The target is the phage tail tube protein from Chitinophaga.

Target sequence: MAGKARIGLKKIEFGDVAGDGGMGTALTEFGATVSDTAVLSNDSPNVTDFNIEEQTAPFFTATVDGKLSIKWSSYNVEPAALVRVKGGTVTVDASGNNTWNKPADTPNIEVSCKVTMKDGTIIQIPRGNITAVFQWNLQKNKLAQVDLTLYALLPTKDNTPEISITTPS

Starting binder sequence: SEKEVEFLEVGRTPLERRKGILRVKGIIKNITFEAIVKKNKFIFKKILNEKGEKAKLSRRQKEIILRMARKVLEQLGFKNVKVV

Here is the predicted structure of the unmutated complex.
């Protein structure tokens, strides 16, 4: 850890996007976050030049922002948790046993996400595509886990940013 | 008792997710039911007997169904849910 500046994660919450396409309000944790796995990253912007025969310098230059994502892992493999990030259904039998039923087609799942840091910094992503990769560890001293990726999308609500970051005063 | 419920199935389609709705289906004493959860309300939409004809569930039966579903509902973010 020497030589790194770190802002500690407090919690990651997500839930349904609001009906108007803005930031959702019914957000909950996924839970059981694997230590030191949460990363917010932004790819470098892409620059595209449009050239013409009459000159060697670009006639027009366009810049496209890089992909913004949040990745983390969790030990939570509960059937209901899998529905939140992989879709499908949960069957509850008469004995109270829960079964996750994988959907025939993988759904496109969009959520609002709120990240709270230990210093009070709040990161909000009103619309993101969440995906999950299930990792089943069969070895002794290993736990099953889910690897989660959220890609930020442009919200459908007008004048709503892809990401907002609020720092305490 | 909860033994009266043969099973519950809880899930949501992409459209239901967009509407903030969770769907609950199941069978209690040979009566097939479908319900939705919206906000904090557990709302029965369809109740059919074995012949597929409209039937009724008592308040007690509805509360048994909710009690059996409660843990999954809370894990999916639907808390303080009440039968309507």
């Amino acid at each position: 850890m020497a030589g790194k500046a770190r802002i500690g994660l407090k919690k990651i919450e997500f839930g349904d996007v609001a009906g108007d396409g803005g930031m959702g309000t019914a957000l909950t944790e996924f839970g059981a976050t694997v230590s030191d796995t949460a990363v917010l990253s932004n790819d470098s912007p892409n620059v595209t030049d449009f050239n013409i025969e009459e000159q060697t310098a670009p006639f027009f230059t366009a810049t496209v922002d890089g992909k913004l994502s949040i990745k983390w892992s969790s030990y939570n493999v509960e059937p209901a948790a899998l529905v939140r990030v992989k879709g499908g259904t949960v069957t509850v039998d008469a004995s109270g046993n829960n079964t996750w039923n994988k959907p025939a087609d993988t759904p496109n799942i969009e959520v609002s996400c709120k990240v709270t840091m230990k210093d009070g910094t709040i990161i909000q992503i009103p619309r993101g595509n969440i995906t999950a990769v299930f990792q089943w560890n069969l070895q002794k001293n290993k736990l099953a886990q889910v690897d989660l990726t959220l890609y930020a999308l442009l919200p459908t609500k007008d004048n709503t940013p892809e990401i907002s970051i609020t720092t305490p005063s | 008792s909860e033994k009266e419920v043969e099973f519950l199935e809880v899930g949501r389609t992409p459209l239901e997710r967009r509407k903030g709705i969770l769907r609950v289906k199941g069978i209690i004493k040979n009566i097939t039911f479908e319900a939705i959860v919206k906000k904090n309300k557990f709302i029965f939409k369809k109740i059919l007997n074995e012949k597929g004809e409209k039937a009724k569930l008592s308040r007690r039966q509805k509360e048994i169904i909710l009690r059996m579903a409660r843990k999954v509902l809370e894990q999916l973010g639907f808390k303080n849910v009440k039968v309507v």

Nothing here was measured: every structure and outcome is a computed prediction.

If you tried V10Q and L76I together in the starting binder, what predicted outcome for binding would you anticipate?

Prediction: A large decline. The binder's V10, in its first strand, makes a backbone hydrogen bond with target V90, and its L76, in the second helix, rests against target A80, V83 and R84. Glutamine is more polar than valine, and isoleucine branches closer to the backbone than leucine, so either could upset the fit. The mutant has no reliable bound arrangement to tell us which, and the starting binder remains the current lead.

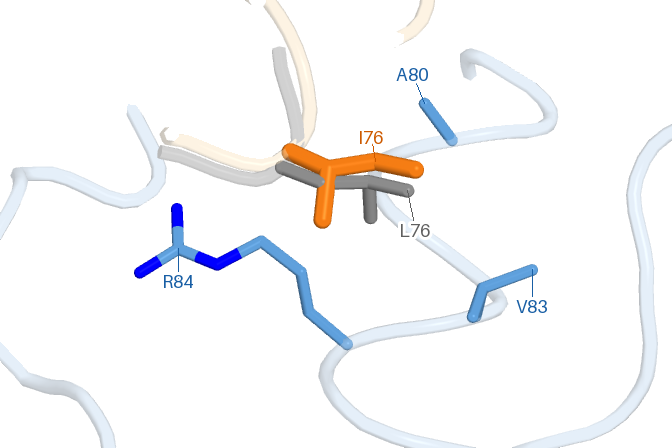
L76I near target A80, V83 and R84, overlaid on the earlier design's pose, with the old side chain gray, the new one orange and target residues blue. Dashes in these pictures mark polar contacts in a single prediction; the text counts only contacts that most of the models share.

Could you tell me whether E6R with E9M improves the binder's predicted affinity?

Prediction: No, affinity drops sharply. Both mutations remove a negative charge from the binder's first strand. E6 only grazes target D93 and A94, while E9 lies against target T89 and hydrogen bonds to it. Methionine is a poor substitute for that polar contact, which may matter, but the mutant cannot be placed dependably on the target and the two effects cannot be separated.

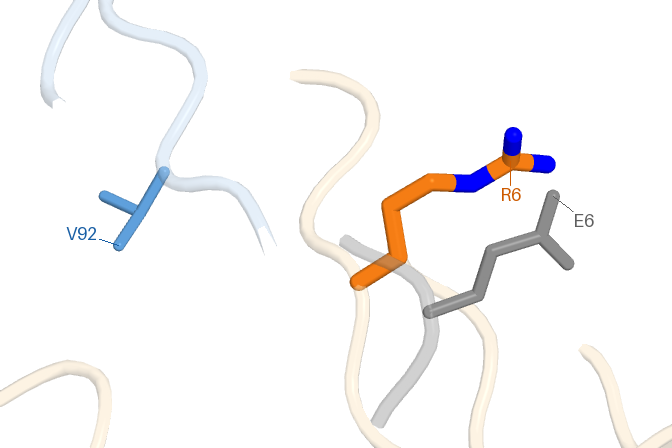
E6R near target V92, overlaid on the earlier design's pose.

After F7L and M68K, is the binder expected to hold the target more or less avidly?

Prediction: Much more avidly, it seems. In the first strand, the binder's F7 leans on target T91, whereas L7 sits against target V92 and forms a backbone hydrogen bond with it. In the second helix, M68 rests on target V92 and D93, whereas K68 hydrogen bonds to the backbone of target D93 and A94. Leucine plausibly suits the nonpolar valine, and lysine's amino group suits backbone carbonyls, though neither mutation can take the credit alone. This mutant becomes the current lead.

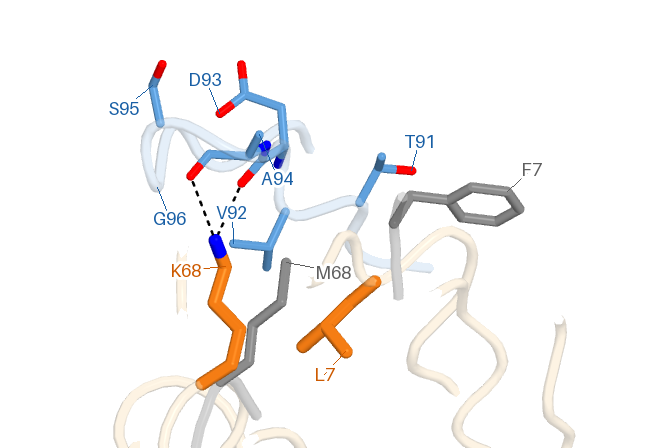
F7L and M68K with target T91, V92, D93, A94, S95 and G96.

Claim: the Q75I mutant and the current lead are predicted to bind about equally. True or false?

Prediction: False; the mutant binds better. The binder's Q75, in the second helix, touches target A80, and I75 covers both A80 and A81. These helical alanines offer small nonpolar side chains, probably a better match for isoleucine than for glutamine's amide. Q75I joins the current lead.

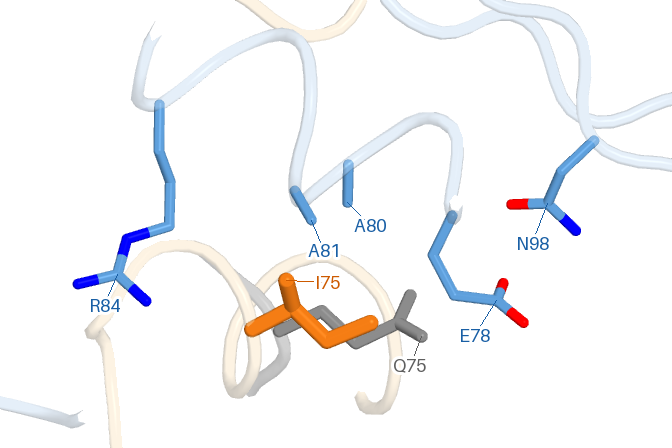
Q75I with target E78, A80, A81, R84 and N98.

What would you expect L22V to do to modelled binding?

Prediction: An improvement. Position 22 lies in the binder's second strand, and neither leucine nor valine keeps contact with the target there. Elsewhere, the binder's R17, in the first helix, gives up a salt bridge with target D16 and gains a hydrogen bond to the backbone of target V83. Valine favors strands and might subtly adjust the binder's fold, but any such effect is indirect. L22V is carried forward in the current lead.

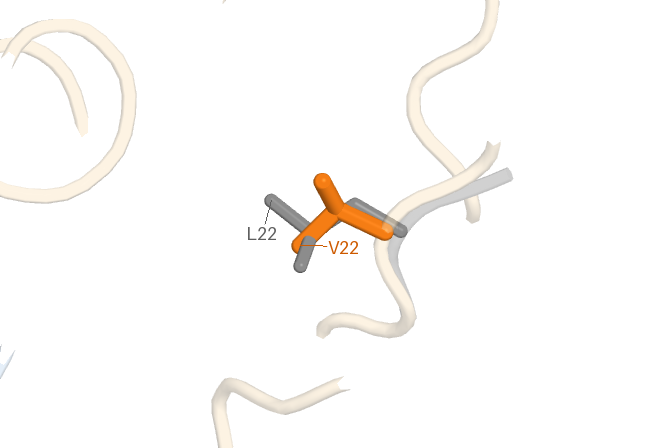
L22V, with no target residue near enough to be drawn.

Does combining L8M with G11L improve the predicted affinity?

Prediction: No, affinity drops. In the binder's first strand, L8 has a backbone hydrogen bond to target T91, while M8 pairs its backbone with target V92 and lies against it. L11 settles on target T89, which G11 only brushes. However, the binder's L7 loses its backbone bond to V92, and its E6 trades packing on target D93 and A94 for a backbone bond with A94. The strand seems to sit less favorably despite its new contacts, and either mutation could be responsible. The current lead stays.

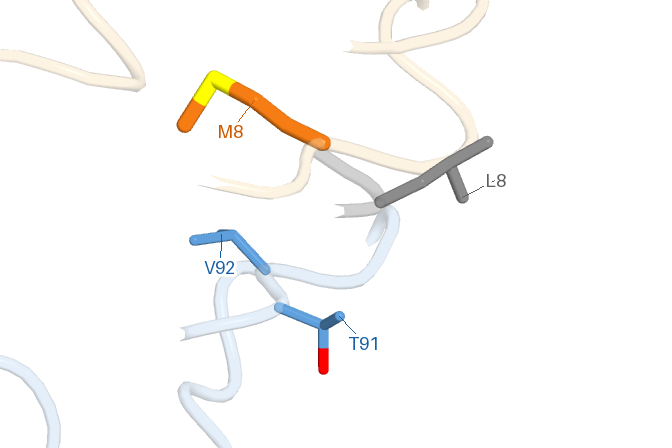
L8M with target T91 and V92.

With L7A, should the modelled binder grip the target more or less avidly?

Prediction: Less avidly, it seems. The binder's A7 hardly reaches target V92, losing both the packing and the backbone hydrogen bond of L7. The binder's L8 takes over the bond, but its E6 no longer rests on target D93 and A94. A methyl group is probably too small to seat the strand as leucine does, and L7 is kept.

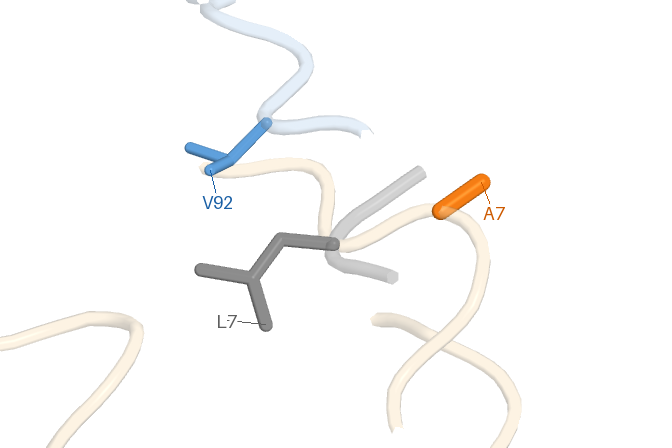
L7A beside target V92.

Claim: L76F leaves predicted binding about where the current lead has it. True or false?

Prediction: False; the mutant binds far worse. The binder's L76 nestles against A80 and V83 on the target's helix, and with F76 no trustworthy complex emerges. The ring is just as nonpolar but larger and more rigid, which suggests that shape matters at this spot. L76 stays.

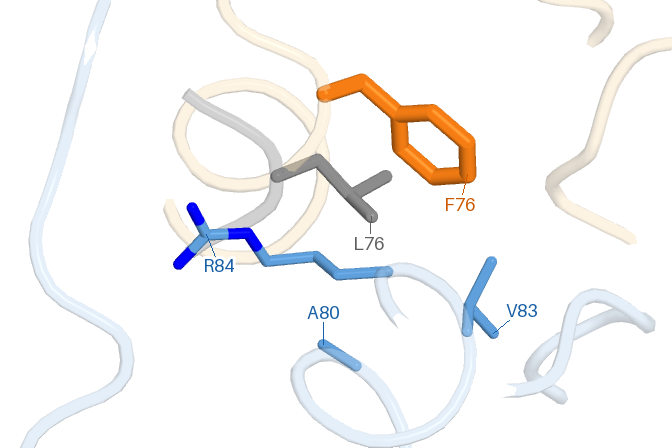
L76F with target A80, V83 and R84.

If you tried L8Y, what would you anticipate for computed binding?

Prediction: Essentially no change. The binder's Y8 makes the same backbone hydrogen bond to target T91 as L8. A contact made through the main chain can survive a change of side chain, which likely explains the tolerance. The current lead keeps L8.

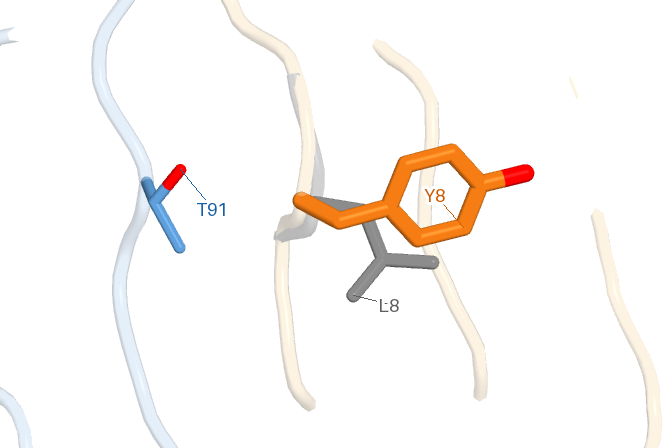
L8Y beside target T91.

Can you say whether L7P together with R17K raises the predicted affinity?

Prediction: No, affinity drops steeply. Proline has no backbone NH to donate, and the binder's P7 only skims target T91, V92 and D93, without leucine's hydrogen bond or packing. The binder's R17 bonds to the backbone of target V83 and R84 and lies on target I109; K17 instead forms a salt bridge with target D16 and bonds to the backbone of target E110. The binder's L76 also slips off target A80. Both mutated sites are disrupted, so the blame cannot be divided. Neither mutation is kept.

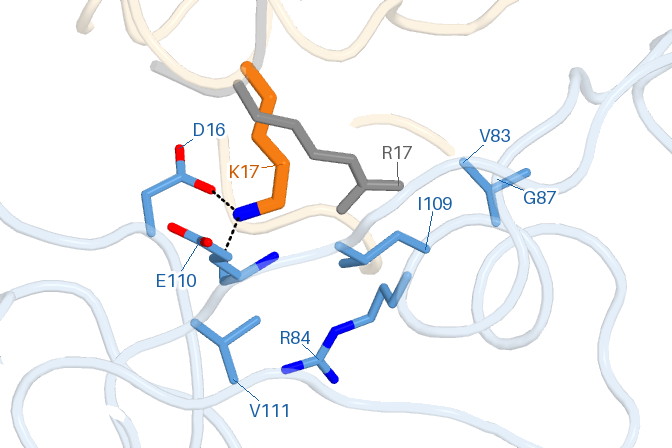
R17K with target D16, V83, R84, G87, I109, E110 and V111.

After L7R, is the binder predicted to bind more or less avidly?

Prediction: Less avidly, it seems. The binder's R7 lies on target T91 instead of V92, and its L8 picks up the packing and backbone bond with V92. This resembles the arrangement seen with alanine, so a long side chain is evidently not enough. Leucine's nonpolar, branched shape may be what counts, and it stays.

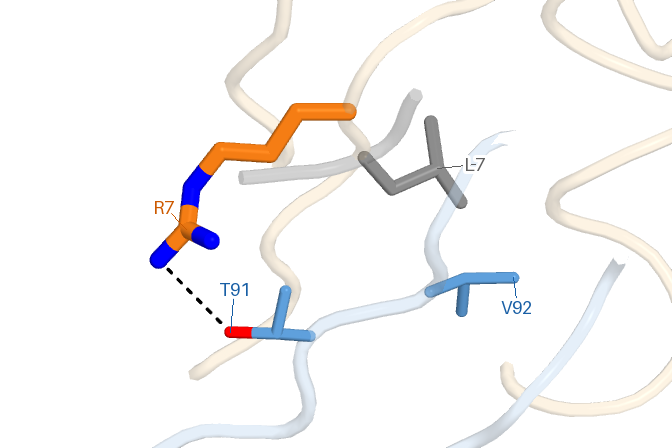
L7R with target T91 and V92.

Claim: the F78N mutant and the current lead bind about equally in the model. True or false?

Prediction: False; the mutant binds worse. The binder's F78, in a loop after the second helix, only grazes target D16, and N78 makes no lasting contact. Nearby, the binder's L76 loses its hold on target A80, while its V72 comes to rest on target V90. The ring may help position the helix in a way that small, polar asparagine cannot. F78 is retained.

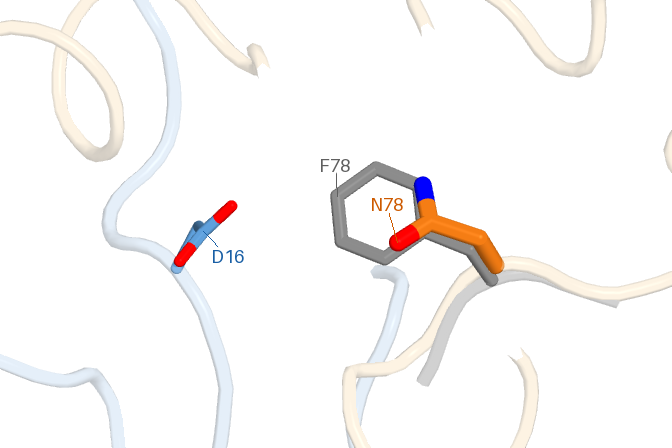
F78N near target D16.

Suppose you made P14G: what predicted effect on binding would you expect?

Prediction: A large decline. The binder's P14, in the first helix, sits against P107 in a target loop, and the glycine mutant finds no convincing position on the target. Glycine removes the nonpolar ring and makes a rigid stretch of backbone flexible, and either could account for the loss. The current lead keeps P14.

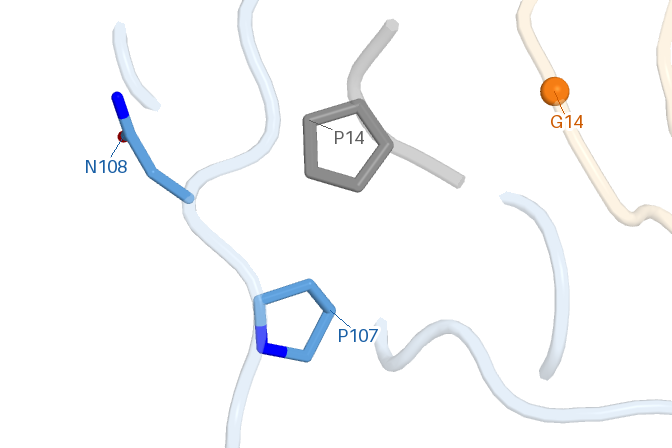
P14G near target P107 and N108, overlaid on the earlier design's pose.

Would G11F paired with I75Y improve the modelled affinity?

Prediction: No, affinity falls a long way. The binder's G11 lightly touches target V83, G88 and T89, and its I75 covers target A80 and A81. Both become bulky aromatics, and no dependable bound structure results. Crowding is a reasonable guess, though it cannot be pinned on either site. Both mutations are dropped.

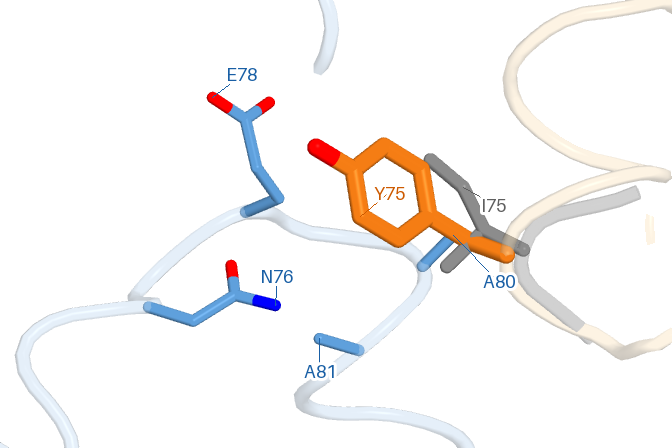
I75Y with target N76, E78, A80 and A81.

Once it carries K79N, does the modelled binder bind more or less avidly?

Prediction: Apparently neither; binding looks unchanged. The binder's K79, in a loop, just brushes target T28, and N79 has no consistent contact. This peripheral charge seems to contribute little, and the current lead stands.

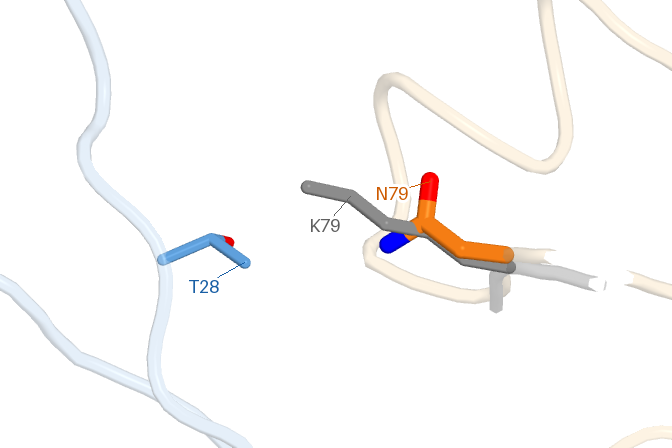
K79N near target T28.

Claim: the E2K mutant is predicted to bind about as well as the current lead. True or false?

Prediction: True, about equally. Position 2 is in a loop at the binder's N-terminus, and glutamate and lysine alike make only glancing contact with target A94. The site is probably too loosely engaged for charge reversal to matter. E2K is not carried forward.

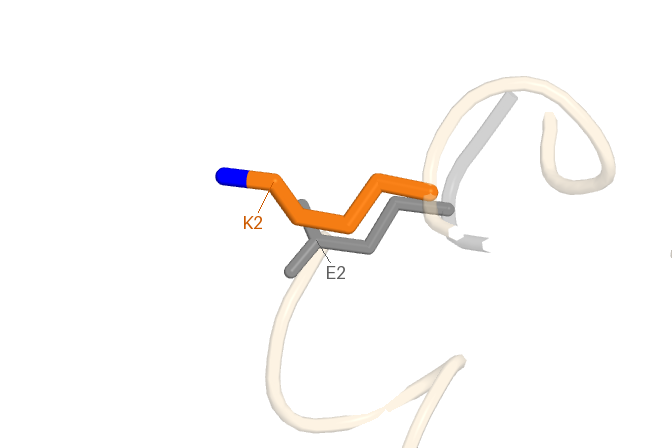
E2K, with no target residue close enough to appear.

If you tried L7E, what outcome for predicted binding would you anticipate?

Prediction: A decline. The binder's E7 scarcely meets target T91 and V92. Once more the backbone bond with V92 passes to the binder's L8, and its E6 loses packing on target D93 and A94. Since negative, positive and small side chains all fall short, the likely common cause is the loss of leucine's fit against V92. L7 remains.

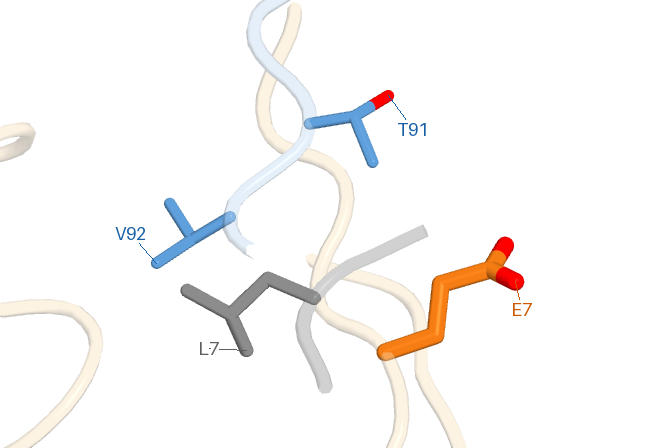
L7E with target T91 and V92.

Could you tell me whether V10A improves the computed affinity?

Prediction: No, affinity drops. The binder's A10 keeps the backbone hydrogen bond with target V90, and its K68 even gains packing on target V92, so the contacts do not explain the decline. Valine favors strands more than alanine or the glutamine tried earlier, and may hold this segment in shape. V10 is kept.

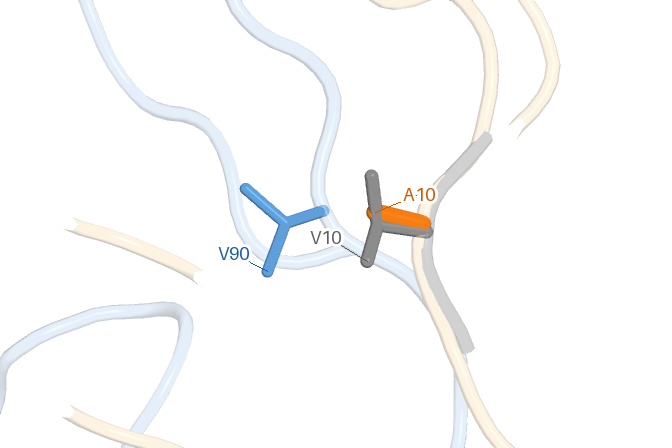
V10A beside target V90.

The best design overall carries F7L, L22V, M68K and Q75I. It is predicted to bind far better than the starting binder, with a confidently modelled interface.

Final binder sequence: SEKEVELLEVGRTPLERRKGIVRVKGIIKNITFEAIVKKNKFIFKKILNEKGEKAKLSRRQKEIILRKARKVLEILGFKNVKVV

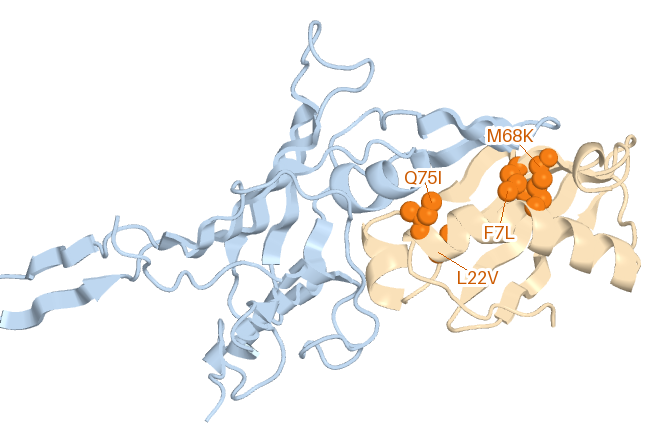
The whole final complex, with the target pale blue, the binder pale orange and the side chains that differ from the start as orange spheres.

The predictions favor a binder that lays a strand along target T89 to V92, with backbone hydrogen bonds from binder positions 7, 8 and 10. They favor leucine at 7 against target V92 and valine at 10 opposite target V90, while position 8 accepts leucine or tyrosine. On the target's helix, they favor branched nonpolar side chains from the binder: I75 over A80 and A81, and L76 over A80 and V83.

Around these, the favored binder has P14 on target P107, R12 in a salt bridge with target D16, R17 bonding to the backbone of target V83 and R84, and K68 bonding to that of target D93 and A94. Of these four, only P14 was changed alone. The binder's V22 and F78 appear to help indirectly, and its positions 2 and 79 tolerate the changes tried.

The predictions argue against alanine or charged residues at binder position 7, alanine at 10, glycine at 14, phenylalanine at 76 and asparagine at 78. Proline at 7, larger residues at 11 and tyrosine at 75 also call for caution, though each was tried only alongside another mutation.